The target is the head decoration protein from Cereibacter.

Target sequence: MAPLIKPPSLGDLVKYELEPNFTRETVTLRAGTAYPLGAVLGLVATGPDAGRFAFAADEAETGETAAAAVLLEPVDATEGERRGTVLRRGPAILSRAELVFDPSLGDESQRAGRIAELTDLGLVVRETA

Starting binder sequence: DELEELIDEIEKWIKKIVKADSKEEAKEYIQKAKNVAKKIENVKIQKMYLSLLQFLYLLVEDDFDPEEFKGPVIFKAFNIVKEFLEKHQ

In silico complex, binder last:
């Protein structure tokens, strides 16, 4: 295994945020996954987990396909749903390099589509080296 | 009302930012809007508009492209702030 390096920080992900009291919310993350800081999340629309957030996925019968939030802290929900703080809306500027996408979004056009959806929320994603 | 007039003037400068042909023009218009925002007496409202204008400045500085720097993103940010202030007066 490679040596540990400094884990991503909130300051690496969020380059500008107008007002945390407005742009952030506490939400519930669907059980079954550990979500890293920077996870691009969608809103579960149907089923027993409706109203929870999970990775925005390429195809999901329960509806979490559009990007709806970005996770601002790591949340380990593998053994049960957990609360987490998300960036729910802008104005804010995010680092592209620090976003983490569901593995089903393997194509750059799929990831770009989710970034466009974040832009619709006022979350501007900027390229960084 | 005096606050409404100041906000309308800020919006007019924001419209000019959208149509700017260069970084230098956009920054000039942002500074003009900041000068108007500084006249707002309510400190919370003033700070929020100055923060919005700083957001626009950062967008102009890093990613300015007249063809991609379209009005919808800027106007969305302005409207988001306006709605926030109306809900949390």
């Amino acid at each position: 295994m490679a040596p540990l390096i400094k884990p991503p920080s909130l300051g690496d992900l969020v380059k500008y945020e107008l007002e945390p009291n407005f742009t952030r919310e506490t939400v519930t993350l669907r059980a079954g996954t550990a979500y890293p800081l920077g996870a691009v999340l969608g809103l579960v629309a149907t089923g027993p987990d409706a109203g929870r957030f999970a990775f925005a996925a390429d195809e999901a019968e329960t509806g979490e396909t559009a990007a709806a939030a970005v996770l601002l802290e790591p949340v380990d929900a593998t053994e049960g749903e957990r609360r987490g703080t998300v960036l729910r809306r802008g104005p804010a500027i995010l680092s592209r390099a620090e976003l983490v996408f569901d593995p089903s979004l393997g194509d750059e056009s799929q990831r770009a589509g989710r970034i466009a959806e974040l832009t619709d929320l006022g979350l501007v994603v900027r390229e960084t080296a | 009302d005096e606050l409404e007039e100041l906000i309308d003037e800020i919006e007019k400068w924001i419209k000019k930012i959208v149509k700017a042909d260069s970084k230098e023009e956009a920054k000039e218009y942002i500074q003009k809007a900041k000068n108007v925002a500084k006249k707002i007496e309510n400190v919370k409202i003033q700070k929020m508009y100055l923060s919005l204008l700083q957001f626009l400045y950062l967008l102009v500085e890093d990613d300015f492209d007249p063809e991609e720097f379209k009005g919808p993103v800027i106007f969305k940010a302005f409207n988001i702030v306006k709605e926030f202030l109306e809900k949390h007066q």

Nothing here was measured: all structures and all effects on binding are computed predictions.

In the first trial, the binder is changed by p.Ser51Glu, with no net effect on predicted binding. Ser51, in the binder's third helix, lies against target Leu18 and forms a backbone hydrogen bond with target Tyr16. Glutamate keeps these contacts and adds a hydrogen bond to Tyr16, which may only offset the cost of removing water from a charged group. The starting design remains the reference, the best design so far.

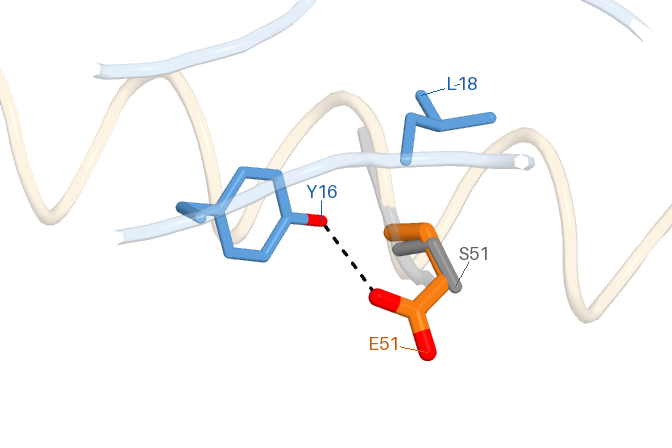
The p.Ser51Glu site with target Tyr16 and Leu18, showing the old side chain in gray, the new one in orange and target residues in blue. In every panel, a dashed line is a polar contact in that particular model; the text goes by what most predictions agree on, which may be fewer bonds.

The modelled grip of the p.Phe55Gln + p.Leu59Val variant loosens. In the reference, Phe55 of the third helix covers a largely hydrophobic patch formed by target Tyr16, Pro91, Ala92, Ile93 and Val124, and Leu59, a turn further along, also meets Ile93 and Val124. The variant cannot be placed reliably on the target. A polar amide and a shorter side chain probably cover this patch poorly, although their effects cannot be separated.

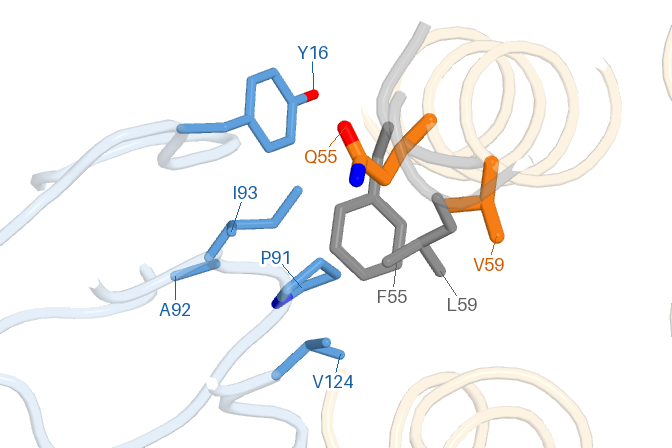
The p.Phe55Gln + p.Leu59Val sites with target Tyr16, Pro91, Ala92, Ile93 and Val124.

With p.Phe84Trp, predicted binding is essentially unchanged relative to the reference. Both rings rest against target Phe22 from the binder's fourth helix, while binder Leu59 loses contact with target Ile93 in the variant. The larger ring appears to fit without offering an advantage, and it is not retained.

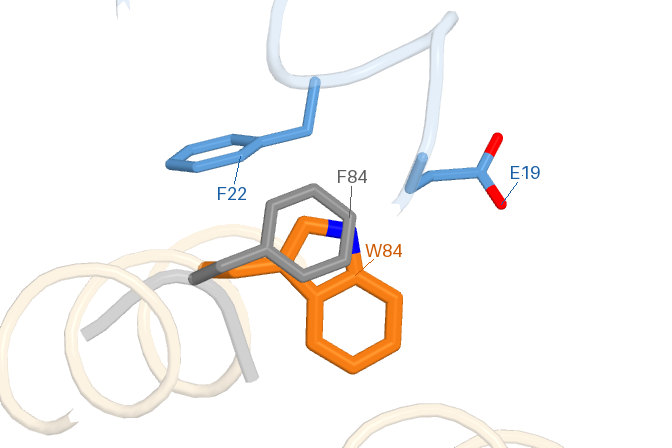
The p.Phe84Trp site with target Glu19 and Phe22.

The mutation p.Phe55Leu is predicted to make the binder bind worse. No dependable bound structure emerges to compare with the broad contact of Phe55. Since leucine is also hydrophobic, the patch around target Tyr16 and Ile93 seems to require the size or flat shape of the ring as well.

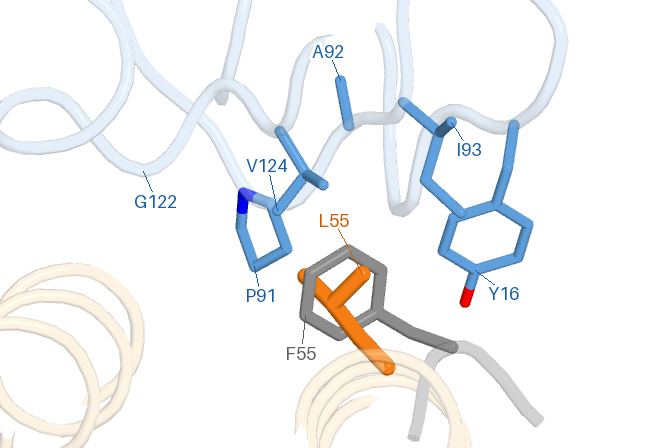
The p.Phe55Leu site with target Tyr16, Pro91, Ile93 and Val124.

For predicted binding, p.Leu52Val + p.Phe84Leu is harmful. Binder Leu52, in the third helix, only grazes target Tyr16 and Leu18 in the reference, and Phe84 meets target Phe22. The variant's position on the target is uncertain. Losing the aromatic pairing could be responsible, but so could valine, which is less favorable in a helix than leucine.

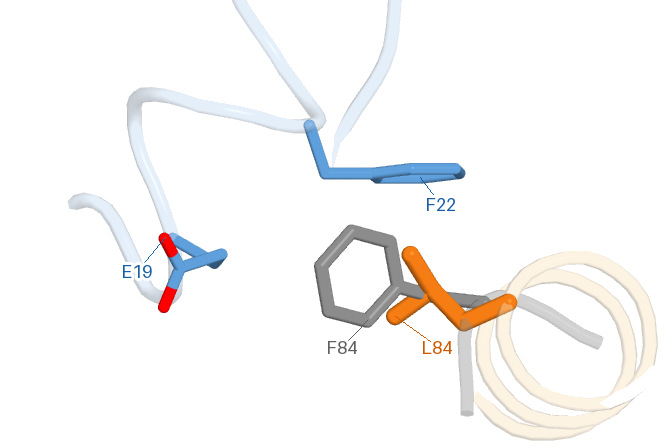
The p.Phe84Leu site with target Glu19 and Phe22.

The next trial introduces p.Phe55Val, and predicted binding is impaired. Again, no trustworthy arrangement of the complex is found. Valine is shorter still than leucine and presumably cannot span the surface from target Tyr16 to Val124. The starting design is still the reference.

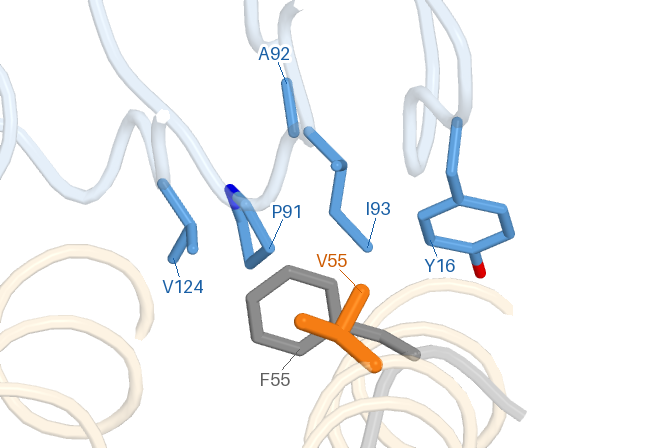
The p.Phe55Val site with target Tyr16, Pro91, Ala92, Ile93 and Val124.

The predicted hold of the p.Lys44His + p.Lys76Asn variant tightens. Position 44, in the binder's third helix, has no persistent target contact with either residue. Lys76, in the fourth helix, lies against target Asp120, forming a salt bridge with it and a hydrogen bond to its backbone. Asn76 gives up the salt bridge and bonds to the backbone of both Thr119 and Asp120, in a target helix. A short amide may suit these backbone groups better than a flexible lysine, but the gain can only be assigned to the pair. Both mutations enter the reference.

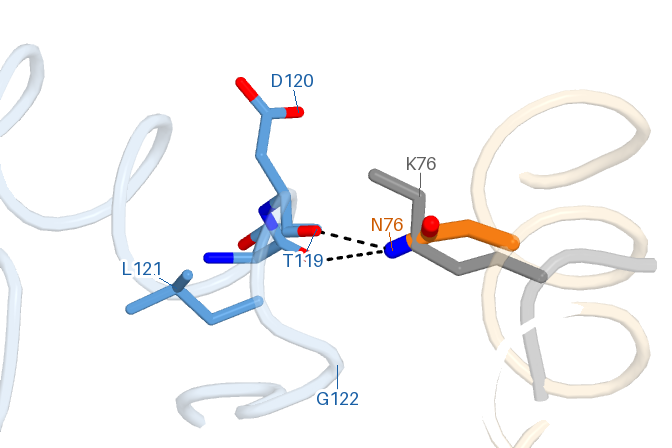
The p.Lys76Asn site with target Thr119, Asp120, Leu121 and Gly122.

With p.Phe84His, computed binding improves relative to the new reference. Histidine rests against target Phe22 just as phenylalanine does, so the contacts do not explain the gain. A smaller, more polar ring may preserve the aromatic pairing while tolerating solvent better. His84 is carried forward.

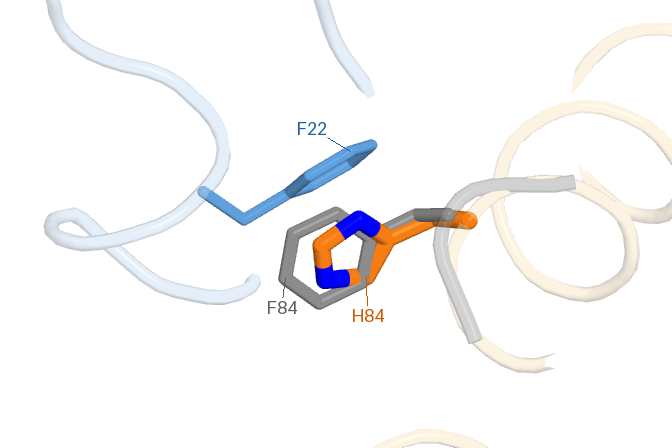
The p.Phe84His site with target Phe22.

The combination p.Met48Leu + p.Asn76Lys is expected to make the binder bind far worse. Met48, in the third helix, contacts Leu18 and Glu19 in a target loop, whereas leucine reaches only Leu18. The restored Lys76 touches target Asp120 but has neither the backbone hydrogen bonds of asparagine nor its earlier salt bridge. Elsewhere, binder Ser51 gains a hydrogen bond to target Tyr16, and binder Leu59 loses target Ile93. Either mutation could account for the decline, and neither is kept.

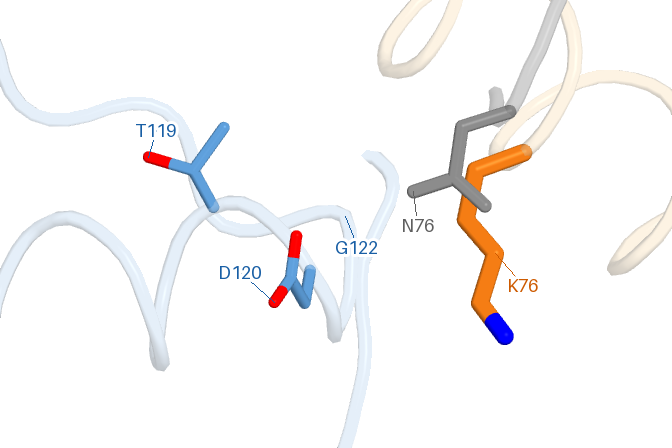
The p.Asn76Lys site with target Thr119, Asp120 and Gly122.

The substitution p.Ile80Tyr is very harmful to predicted binding. In the reference, Ile80 of the fourth helix sits against target Phe22, a turn from binder His84. The variant has no reliable placement, so the cause is open, but a long, rigid ring bearing a hydroxyl may not fit where a compact aliphatic group does.

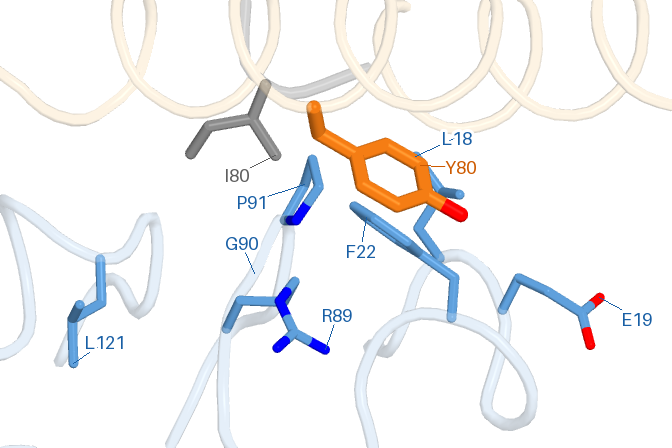
The p.Ile80Tyr variant laid onto the reference pose, with target Leu18, Phe22, Pro91 and Leu121.

When the binder is changed by p.Ala77Ile, a large impairment of predicted binding follows. Ala77, in the fourth helix, only brushes target Pro91. Isoleucine presses against the loop residues Pro91 and Gly122, while binder Gln54 loses contact with target Tyr16. The added bulk may wedge the surfaces apart, so that more contact locally means a poorer fit overall.

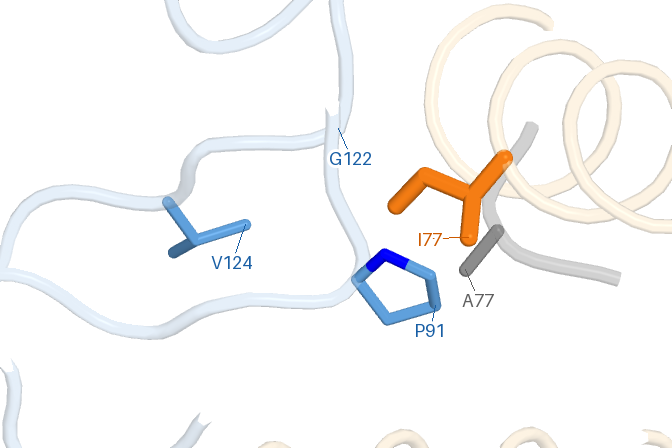
The p.Ala77Ile site with target Pro91, Gly122 and Val124.

The modelled grip of the p.Asp62Glu variant neither tightens nor loosens appreciably. Asp62, in the third helix, forms a salt bridge with Arg126 on a target strand. Glutamate preserves it and also reaches target Thr128 with a hydrogen bond. Either acid apparently serves the arginine, and the extra bond brings no evident benefit. The reference keeps Asp62.

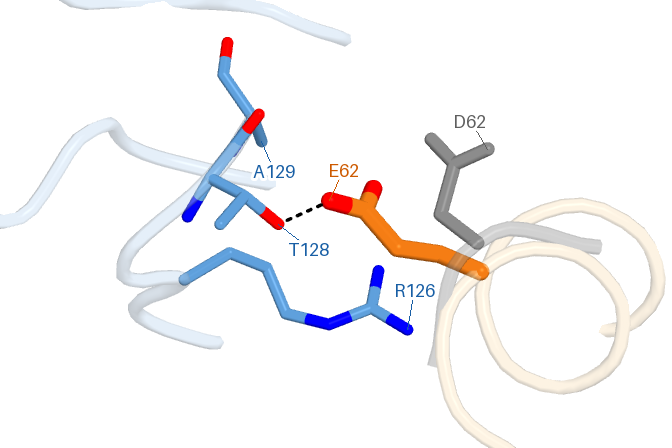
The p.Asp62Glu site with target Arg126, Thr128 and Ala129.

With p.Asp63Glu, predicted binding is likewise about unchanged. Binder Asp63 makes only marginal contact with target Arg126, and glutamate makes no lasting target contact at all. The position seems peripheral, and the mutation is not adopted.

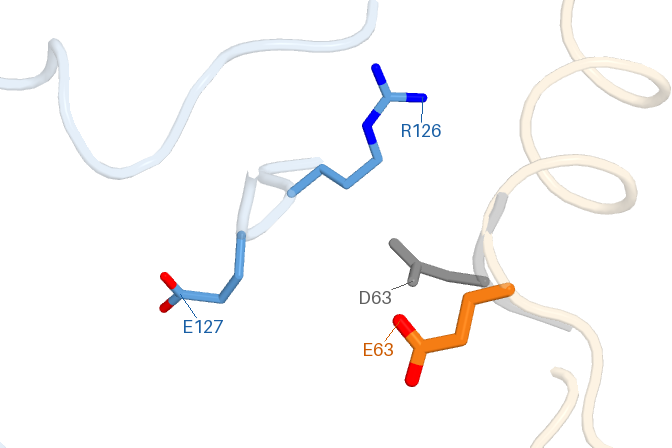
The p.Asp63Glu site with target Arg126 and Glu127.

The pair p.Leu52Tyr + p.Phe55Leu is predicted to make the binder bind much worse. Binder Leu52 now lightly touches target Leu18 and Pro91, beside the patch covered by Phe55, and the variant cannot be positioned with confidence. Leucine at 55 is already unfavorable alone in the starting design. A ring at 52 does not compensate and may add crowding.

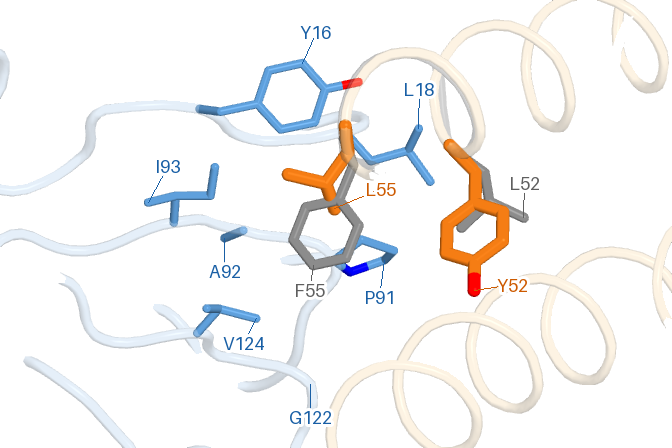
The p.Leu52Tyr + p.Phe55Leu sites with target Tyr16, Leu18, Pro91, Ile93 and Val124.

For computed binding, p.Asn76Gln is strongly detrimental. Glutamine lies against target Asp120 and keeps the hydrogen bond to its backbone, but loses the one to Thr119. The two side chains carry the same amide and differ by a single methylene, which suggests that the site depends on precise reach. Asn76 stays in the reference.

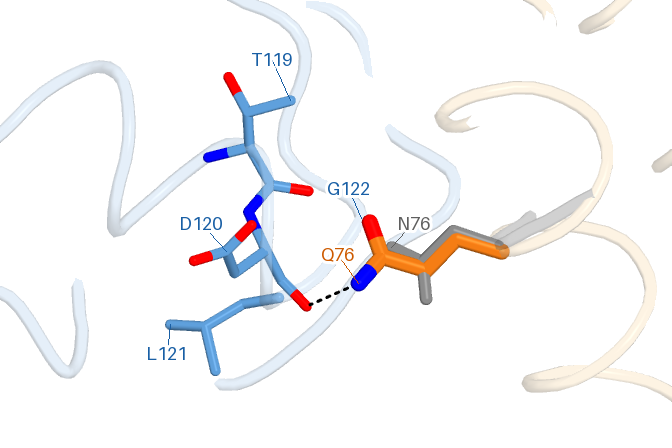
The p.Asn76Gln site with target Thr119, Asp120, Leu121 and Gly122.

Changing the binder by p.Leu52Ala + p.Phe55Tyr greatly impairs predicted binding, and leaves no credible bound arrangement. Tyrosine retains the ring of Phe55 but could bring a hydroxyl into the hydrophobic patch around target Ile93 and Val124. Alanine removes most of Leu52, which may support the interface despite its slight target contact. The trial does not distinguish these explanations.

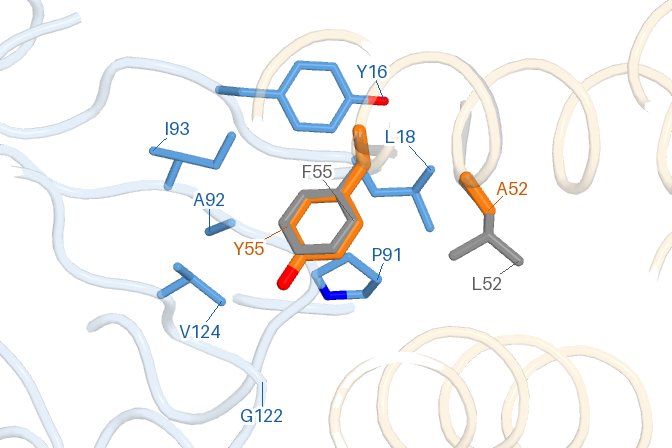
The p.Leu52Ala + p.Phe55Tyr sites with target Tyr16, Leu18, Pro91, Ile93 and Val124.

The predicted grip of the p.Ser51Gly variant tightens. Glycine keeps the backbone hydrogen bond with target Tyr16 and gives up the contact with Leu18, so no new interaction explains the gain. Serine and glutamate perform alike here, and having no side chain may let the helix settle more comfortably against the target. Gly51 joins the reference.

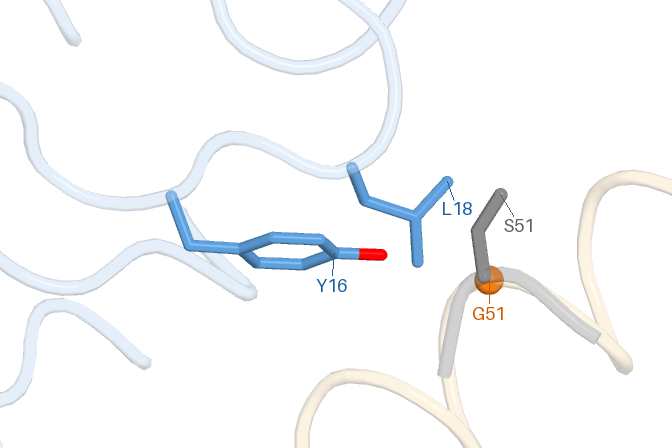
The p.Ser51Gly site with target Tyr16 and Leu18.

The best design overall therefore carries p.Lys44His + p.Ser51Gly + p.Lys76Asn + p.Phe84His. It is predicted to bind far better than the starting design, with a confidently modelled interface.

Final binder sequence: DELEELIDEIEKWIKKIVKADSKEEAKEYIQKAKNVAKKIENVHIQKMYLGLLQFLYLLVEDDFDPEEFKGPVIFNAFNIVKEHLEKHQ

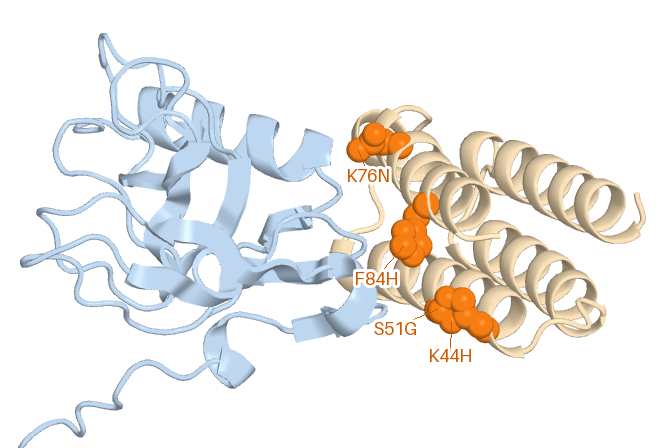
The whole final complex, with the target in pale blue, the binder in pale orange and side chains that differ from the start as orange spheres.

Against this target, the predictions favor a binder whose third helix lays phenylalanine at 55 on the patch of target Tyr16, Pro91, Ala92, Ile93 and Val124, supported by leucines at 58 and 59. Along the same helix, the favored design has Met48 against target Leu18, Glu19 and Phe22, Gly51 and Gln54 at Tyr16, and either acid at 62 facing Arg126. In the fourth helix, the predictions favor asparagine at 76 for the backbone of target Thr119 and Asp120, a small residue at 77 beside Val81, which meets Pro91, and isoleucine at 80 with histidine at 84 against Phe22. They disfavor smaller aliphatic residues at 55, a longer amide at 76, and added bulk such as isoleucine at 77 or tyrosine at 80. Extra hydrogen bonds from glutamate at 51 or 62 bring no predicted gain, suggesting that close fit matters more here than added contacts.